The binder covers a patch of β-strands on the copper chaperone PCu(A)C from Alphaproteobacteria, where valine and leucine side chains lie among glutamines, threonines and arginines.

Target sequence: MMFARRTLAAGILAASLAPLAAWAHEPQRGPNGGQKVDLGSSHAELVAEGNTLRLYLFDASDRPLPASGATAQAVVLAGGRQATVALAPSRDNLLEGQGDFTAVRGMRAVITLTLQGQRPAQARFTPMDQN

Starting minibinder, 94 residues: DEDLSEEERERLRRREFAILMPEPGMGGVALVFLEGSPEGARLFERAWGVQDRYAAELAKRPVNRAALRELERQLDAIEAEVRAVVAEYRRRQQ

Predicted structure:
Amino acid sequence: MMFARRTLAAGILAASLAPLAAWAHEPQRGPNGGQKVDLGSSHAELVAEGNTLRLYLFDASDRPLPASGATAQAVVLAGGRQATVALAPSRDNLLEGQGDFTAVRGMRAVITLTLQGQRPAQARFTPMDQN
Amino acid sequence: DEDLSEEERERLRRREFAILMPEPGMGGVALVFLEGSPEGARLFERAWGVQDRYAAELAKRPVNRAALRELERQLDAIEAEVRAVVAEYRRRQQ
């Protein structure tokens, strides 16, 4: 009886925790080594390196989405400092820009993306977090 | 005990982002006006932390509705503080 109660409690705890391990807090890696997230009706991948941000756009089918006609702005918190970064189309599906920050572990970014003819959409990124 | 429908969860997820950009060009603009400010950095950090807890609560099955309402109150307070700071900044720029 005492043995069966311990076994049931352990089994219940293990079963109740396993589904929550698939919780969507974990960042998804993109093909460019950055963090890929949902952003409006699209997907976006953010790479932070030095003082540079690179935002790669993908459509709902994960195909590269041309960046021409898009605009984006990032608000970055890195090393206890807040900075803004204007992101402009560079090439193909890429928007990029530089700002007054240095990419560090624990940095946070909010990106507002406006695709041509669409309403602004926003997403939060932690591009330097390890998994 | 009372849970949320998937439609309600999606509506609340959209509200989550409204705090950092409560209206197009307002939230992000407000944080830009505070760029380099310790007050701006503290507001950003507070908003981010509350939003993390809000997202974590929304992922629960079932949600704790009292916890969700409390986090909503905290998000509303942060939004009000951001609006007050922006209004003060605009007055000084006249």
């Amino acid at each position: 009886m005492m043995f069966a109660r311990r076994t049931l409690a352990a089994g219940i705890l293990a079963a109740s925790l396993a589904p929550l391990a698939a919780w969507a807090h974990e960042p998804q890696r993109g093909p460019n080594g950055g963090q890929k997230v949902d952003l409006g009706s699209s997907h976006a991948e953010l790479v932070a390196e030095g003082n540079t941000l690179r935002l790669y756009l993908f459509d709902a089918s994960d195909r590269p989405l041309p960046a021409s006609g898009a605009t984006a702005q990032a608000v970055v918190l890195a090393g206890g400092r807040q900075a803004t970064v204007a992101l402009a189309p560079s090439r193909d599906n890429l928007l990029e820009g530089q700002g007054d920050f240095t990419a560090v572990r624990g940095m946070r970014a909010v990106i507002t993306l406006t695709l041509q003819g669409q309403r602004p959409a926003q997403a939060r990124f932690t591009p330097m977090d390890q998994n | 005990d009372e849970d949320l429908s998937e439609e309600e969860r999606e509506r609340l997820r959209r509200r989550e982002f409204a705090i950092l950009m409560p209206e197009p060009g307002m939230g992000g603009v407000a944080l830009v006006f505070l760029e380099g400010s310790p007050e701006g950095a503290r507001l950003f950090e507070r908003a981010w932390g509350v939003q993390d807890r809000y997202a974590a609560e929304l992922a629960k099955r079932p949600v704790n509705r009292a916890a969700l309402r409390e986090l909503e109150r905290q998000l509303d307070a942060i939004e009000a503080e951001v609006r007050a700071v922006v209004a003060e900044y605009r007055r000084r720029q006249q």

All structures and effects on binding described here are computed, and none was measured experimentally. Each round mutates the reference, the best binder so far, and is judged against it.

## Round 1: L20F and Q51L

Loop residue L20 rests on target V110, while Q51 in helix 3 grazes target R124. With both mutated, predicted affinity rises sharply, and this variant becomes the reference. F20 and L51 keep those partners, but the pose shifts, bringing binder P22, L31 and F44 against target Q73, Q82 and V76, respectively. Extra nonpolar surface may seat the binder better, though neither mutation can be credited alone.

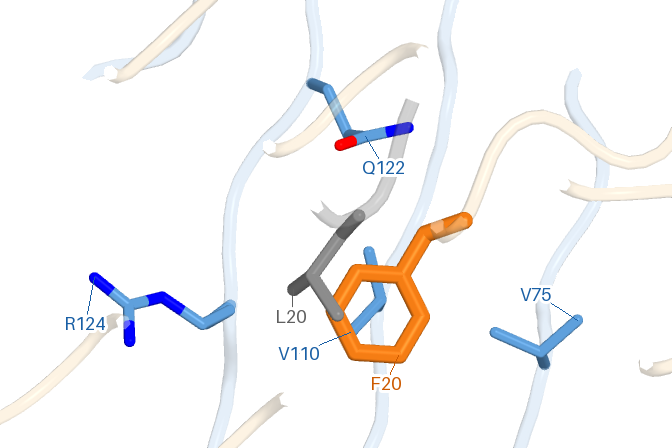
L20F beside target V75, V110, Q122 and R124, with the old side chain gray, the new one orange and target residues blue. Throughout, dashed lines are the polar contacts of just the one model drawn; the discussion ignores those that don't recur across predictions.

## Round 2: P22T and L51R

Loop residue P22 lies against target Q73, and L51 brushes target R124. Predicted affinity falls steeply, and the binder cannot be placed reliably. Losing proline may loosen the loop, or the new arginine may repel R124.

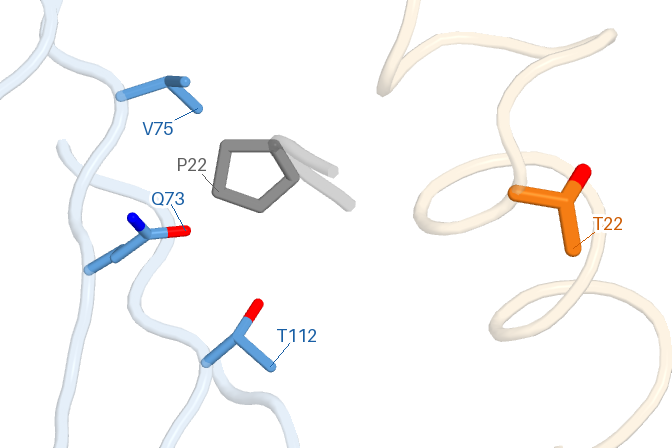
P22T overlaid on the reference pose, with target Q73, V75 and T112.

## Round 3: F44Y and W48Y

In helix 3, F44 covers target V75, V76, L77, Q82, R108 and V110, while W48 covers target R108, A109, V110, R124 and T126. The two tyrosines bring a large decrease in predicted affinity, with no dependable pose. Burying hydroxyls here may be costly, and tyrosine offers less surface than tryptophan.

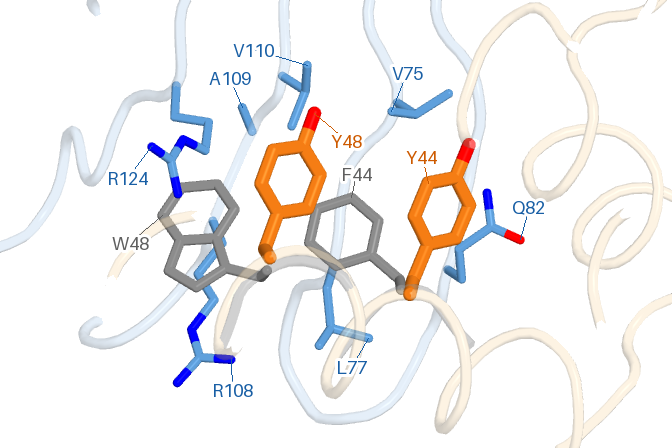
F44Y and W48Y overlaid on the reference pose, with target V75, L77, Q82, R108, A109, V110 and R124.

## Round 4: E16M and D52L

Loop residue E16 forms a salt bridge with target R124, which D52 in helix 3 touches lightly. Predicted affinity falls sharply, leaving the binding geometry uncertain. Removing both acids plausibly deprives that arginine of a countercharge.

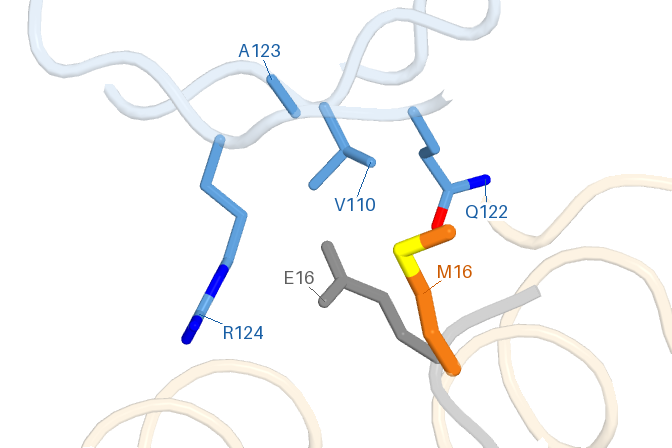
E16M overlaid on the reference pose, with target V110, Q122, A123 and R124.

## Round 5: S37N and F44Y

Loop residue S37 has no persistent partner, whereas F44 sits on the target's valine and leucine patch. Predicted affinity decreases greatly. N37 grazes target Q82, and Y44 hydrogen-bonds to the backbone of target V75 and V110. However, the pose shifts, and the losses include a backbone hydrogen bond between binder G36 and target Q82. Accommodating the hydroxyl may cost more than its bonds return.

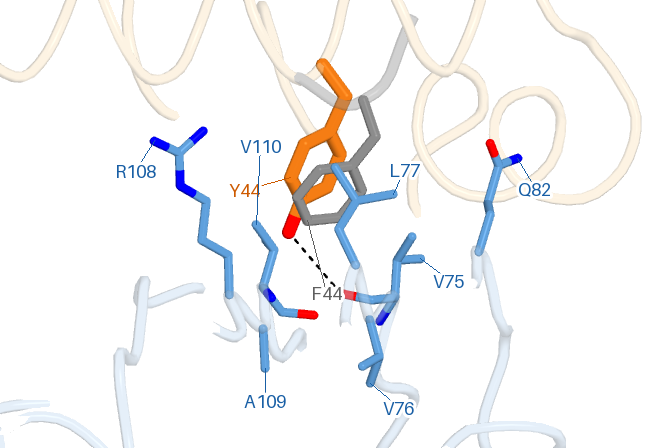
F44Y with target V75, V76, L77, Q82, R108, A109 and V110.

## Round 6: F20L and L31S

F20 contacts target V110, and L31 in helix 2 contacts target V75 and Q82. The result is a large fall in predicted affinity. L20 reaches target V110 and R124, while S31 retains only V75. Binder L34 gains a hydrogen bond to target Q82, but binder P22 leaves target Q73 and binder E35 loses contacts with target T84. The smaller side chains probably support the surrounding interface less well.

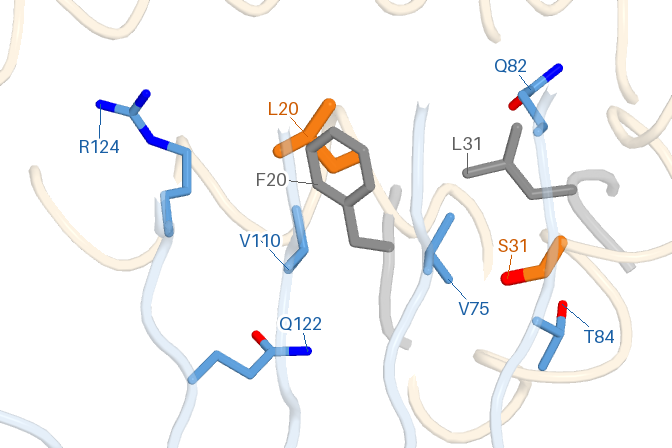
F20L and L31S with target V75, Q82, T84, V110, Q122 and R124.

## Round 7: P22H and E45I

P22 meets target Q73, and E45 in helix 3 leans on target L77. Predicted affinity falls far below that of the reference. The binder adopts a different pose, with H22 disengaged and I45 on much of the surface that binder F44 occupied. The added hydrophobic residue may compete for that patch.

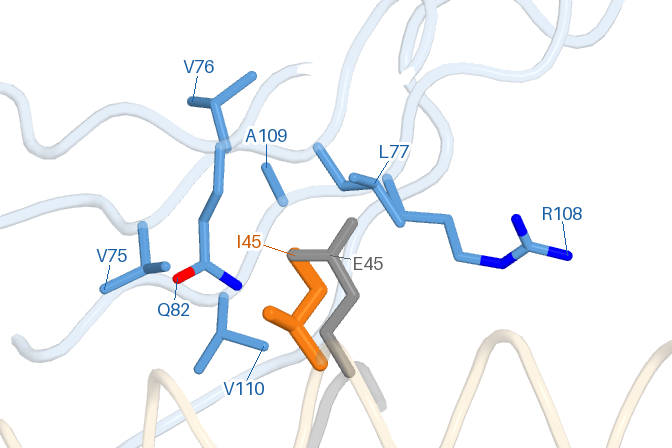
E45I, with the reference overlaid on the variant's pose, beside target V75, V76, L77, Q82, R108, A109 and V110.

## Round 8: E35D and L51M

Loop residue E35 lies on target A83 and T84, hydrogen-bonding to the threonine's side chain and backbone; L51 skims target R124. Predicted affinity increases, and both mutations enter the reference. D35 preserves those contacts and adds a hydrogen bond to target Q82, while M51 stays marginal. Binder L31 and F44 lose their packing against target Q82 and V110, respectively. The shorter acid may fit this polar strand better, although its effect is not separated from that of M51.

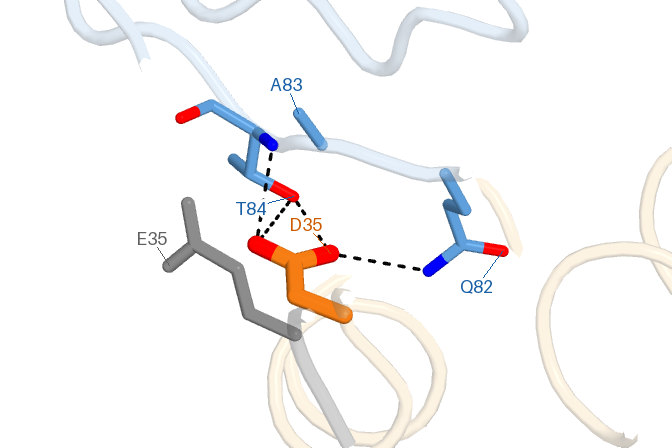
E35D with target Q82, A83 and T84.

## Round 9: F20E and R61V

F20 rests on target V110, while loop residue R61 makes no lasting contact. Predicted affinity decreases steeply. Neither new residue engages the target, and the shifted pose separates binder M21 from target T112 and removes some contacts between binder D35 and target T84. A carboxylate is probably a poor partner for the valine.

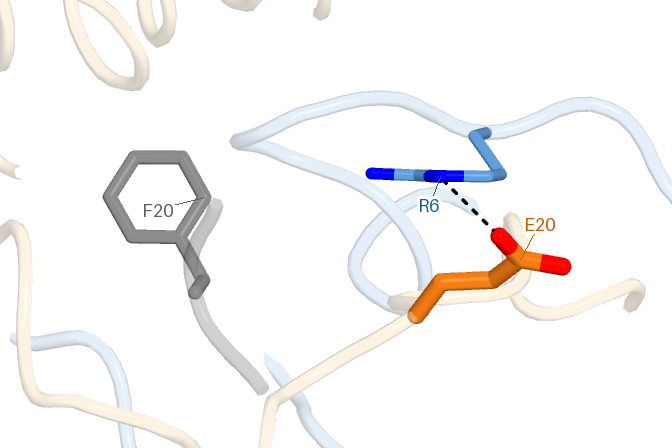
F20E, with the reference overlaid on the variant's pose, beside target R6.

## Round 10: E16K and F44L

E16 now only brushes target Q122, while F44 contacts target V75, V76, L77, Q82 and R108. A large fall in predicted affinity follows, and no trustworthy pose emerges. Leucine may underfill the ring's site, and lysine may be unwelcome near the target's arginines.

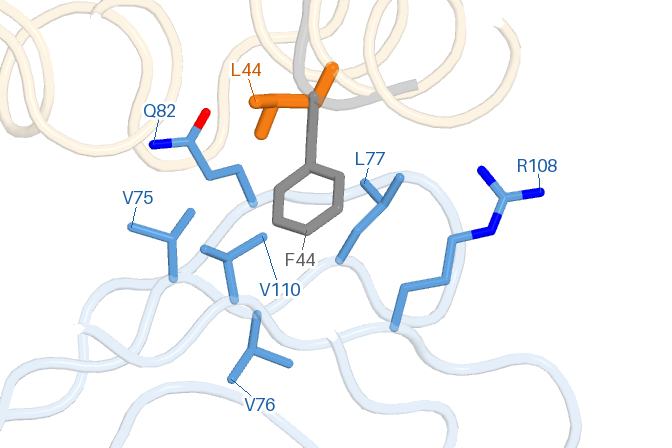
F44L with target V75, V76, L77, Q82, R108 and V110.

## Round 11: D35E and W48Y

D35 hydrogen-bonds to target Q82 and T84, and W48 spans the strands bearing target V110 and R124. Predicted affinity falls heavily, and the binder's placement is unresolved. Since earlier references accommodated E35, loss of the broad tryptophan ring is the likelier cause.

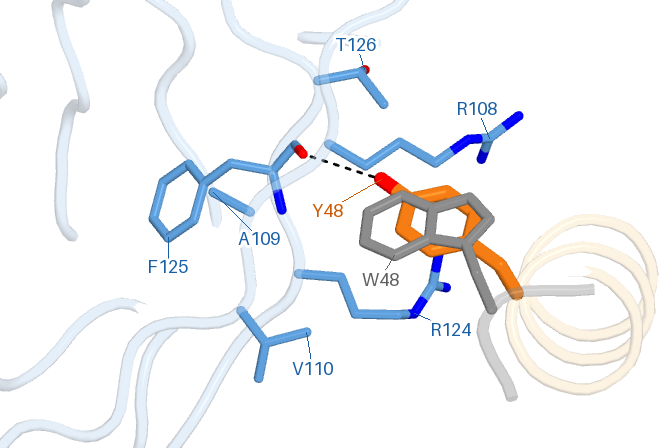
W48Y with target R108, A109, V110, R124, F125 and T126.

## Round 12: E16I and P22H

E16 grazes target Q122, and P22 has no stable partner in this reference. Predicted affinity is essentially unchanged, so the reference stands. Neither replacement makes steady contact. This tolerance points toward D52L and E45I as the costly mutations in rounds 4 and 7, though E16 and P22 were more engaged then.

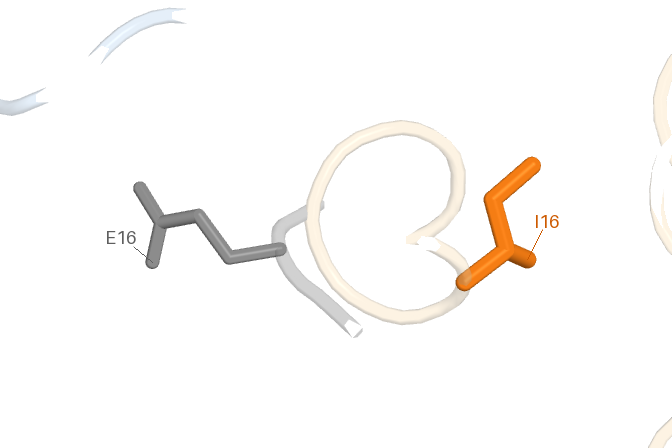
E16I, with the reference overlaid on the variant's pose and no target residue near enough to draw.

## Round 13: F44L and A59Y

F44 occupies the patch around target V75 and L77; A59, further along helix 3, has no regular contact. Predicted affinity decreases sharply. L44 disengages, Y59 just reaches target H25, and in the shifted pose binder L31 and D35 lose hydrogen bonds to target Q82 and T84, respectively. Leucine again seems unable to replace the ring.

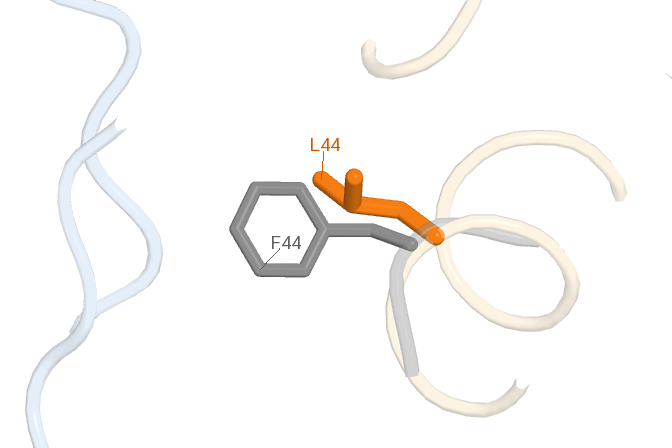
F44L, with the reference overlaid on the variant's pose and no target residue within drawing range.

## Round 14: F17Y and A55E

Loop residue F17 lightly touches target Q122, and A55 in helix 3 skims target R124. Predicted affinity holds about level, and neither mutation is kept. Y17 lies against target V110, Q122, A123 and R124 and hydrogen-bonds to the arginine's backbone, while E55 forms a salt bridge with its side chain. The cost of stripping water from these polar groups may cancel the gains.

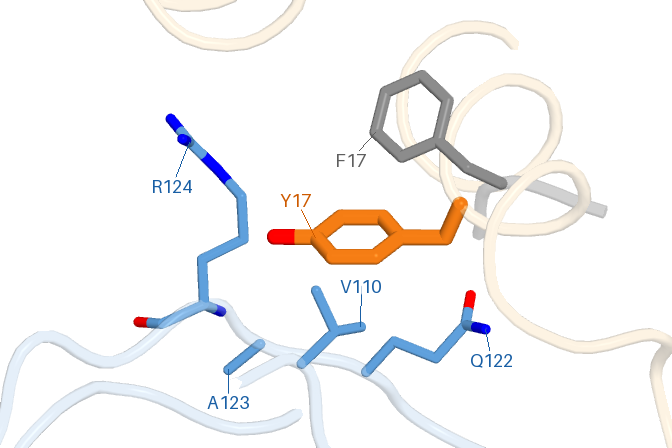
F17Y with target V110, Q122, A123 and R124.

## Round 15: D35N and F44N

D35 holds the target strand from Q82 to T84, and F44 covers the neighbouring nonpolar patch. Predicted affinity falls by a wide margin, without a credible pose. A small polar amide probably cannot substitute for phenylalanine, and losing the aspartate's charge may also matter.

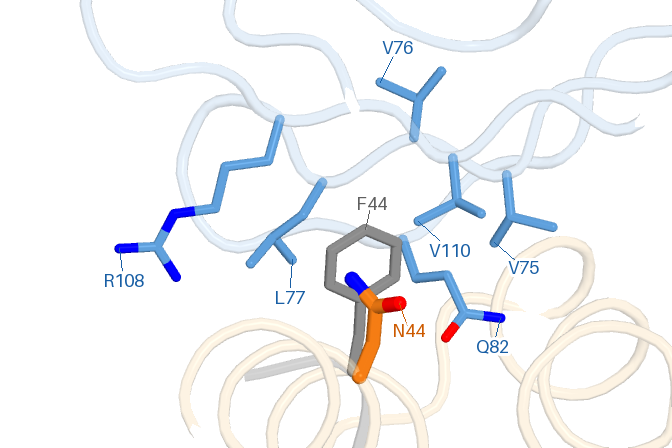
F44N overlaid on the reference pose, with target V75, V76, L77, Q82, R108 and V110.

## Round 16: V32I and Q74K

V32 in helix 2 sits against target T84, while Q74 in helix 4 has no consistent partner. Predicted affinity decreases greatly. Neither new residue holds a contact, and the binder shifts, pulling its M21 off target T112. Isoleucine may be too bulky here, but the contacts do not clearly explain so large an effect.

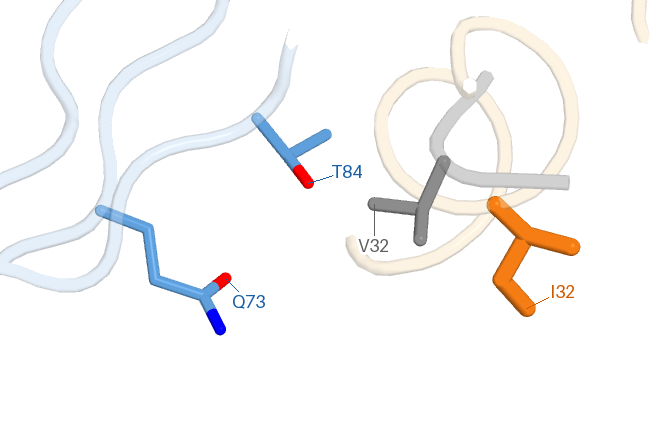
V32I with target Q73 and T84.

## The resulting design

The best design comes from round 8 and carries L20F, E35D and Q51M, the last by way of leucine. Its predicted affinity is far above that of the start, and its interface is modelled with confidence.

Final sequence: DEDLSEEERERLRRREFAIFMPEPGMGGVALVFLDGSPEGARLFERAWGVMDRYAAELAKRPVNRAALRELERQLDAIEAEVRAVVAEYRRRQQ

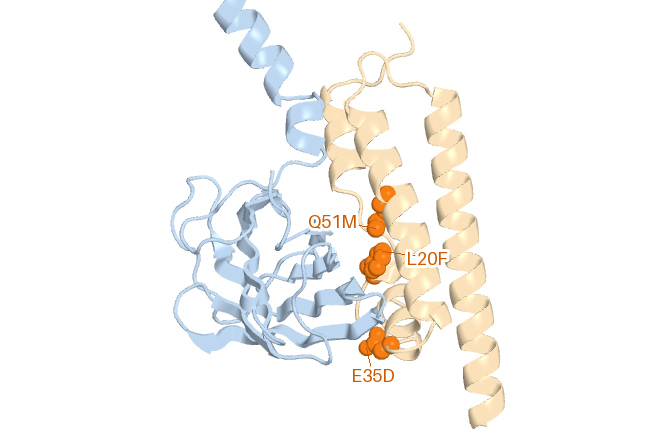
The final complex, with the target pale blue, the binder pale orange and side chains that differ from the start as orange spheres.

The predictions favor two aromatic anchors on binder helix 3: phenylalanine at 44 over target V75, V76 and L77, and tryptophan at 48 over target V110 and its neighbours. Nonpolar binder residues F20, M21 and V32 extend the packing to target V110, T112 and T84. Binder D35 and the backbone of L31 and G36 hydrogen-bond to the target's Q82–T84 strand, while binder acids E45 and D52 pair with target R108 and R124.

Because mutations came in pairs, individual preferences remain inferences. The predictions argue against tyrosine at either anchor, smaller residues at 44, an acid at 20, serine at 31, extra bulk at 32, arginine at 51, and hydrophobic replacements for the acids at 45 and 52.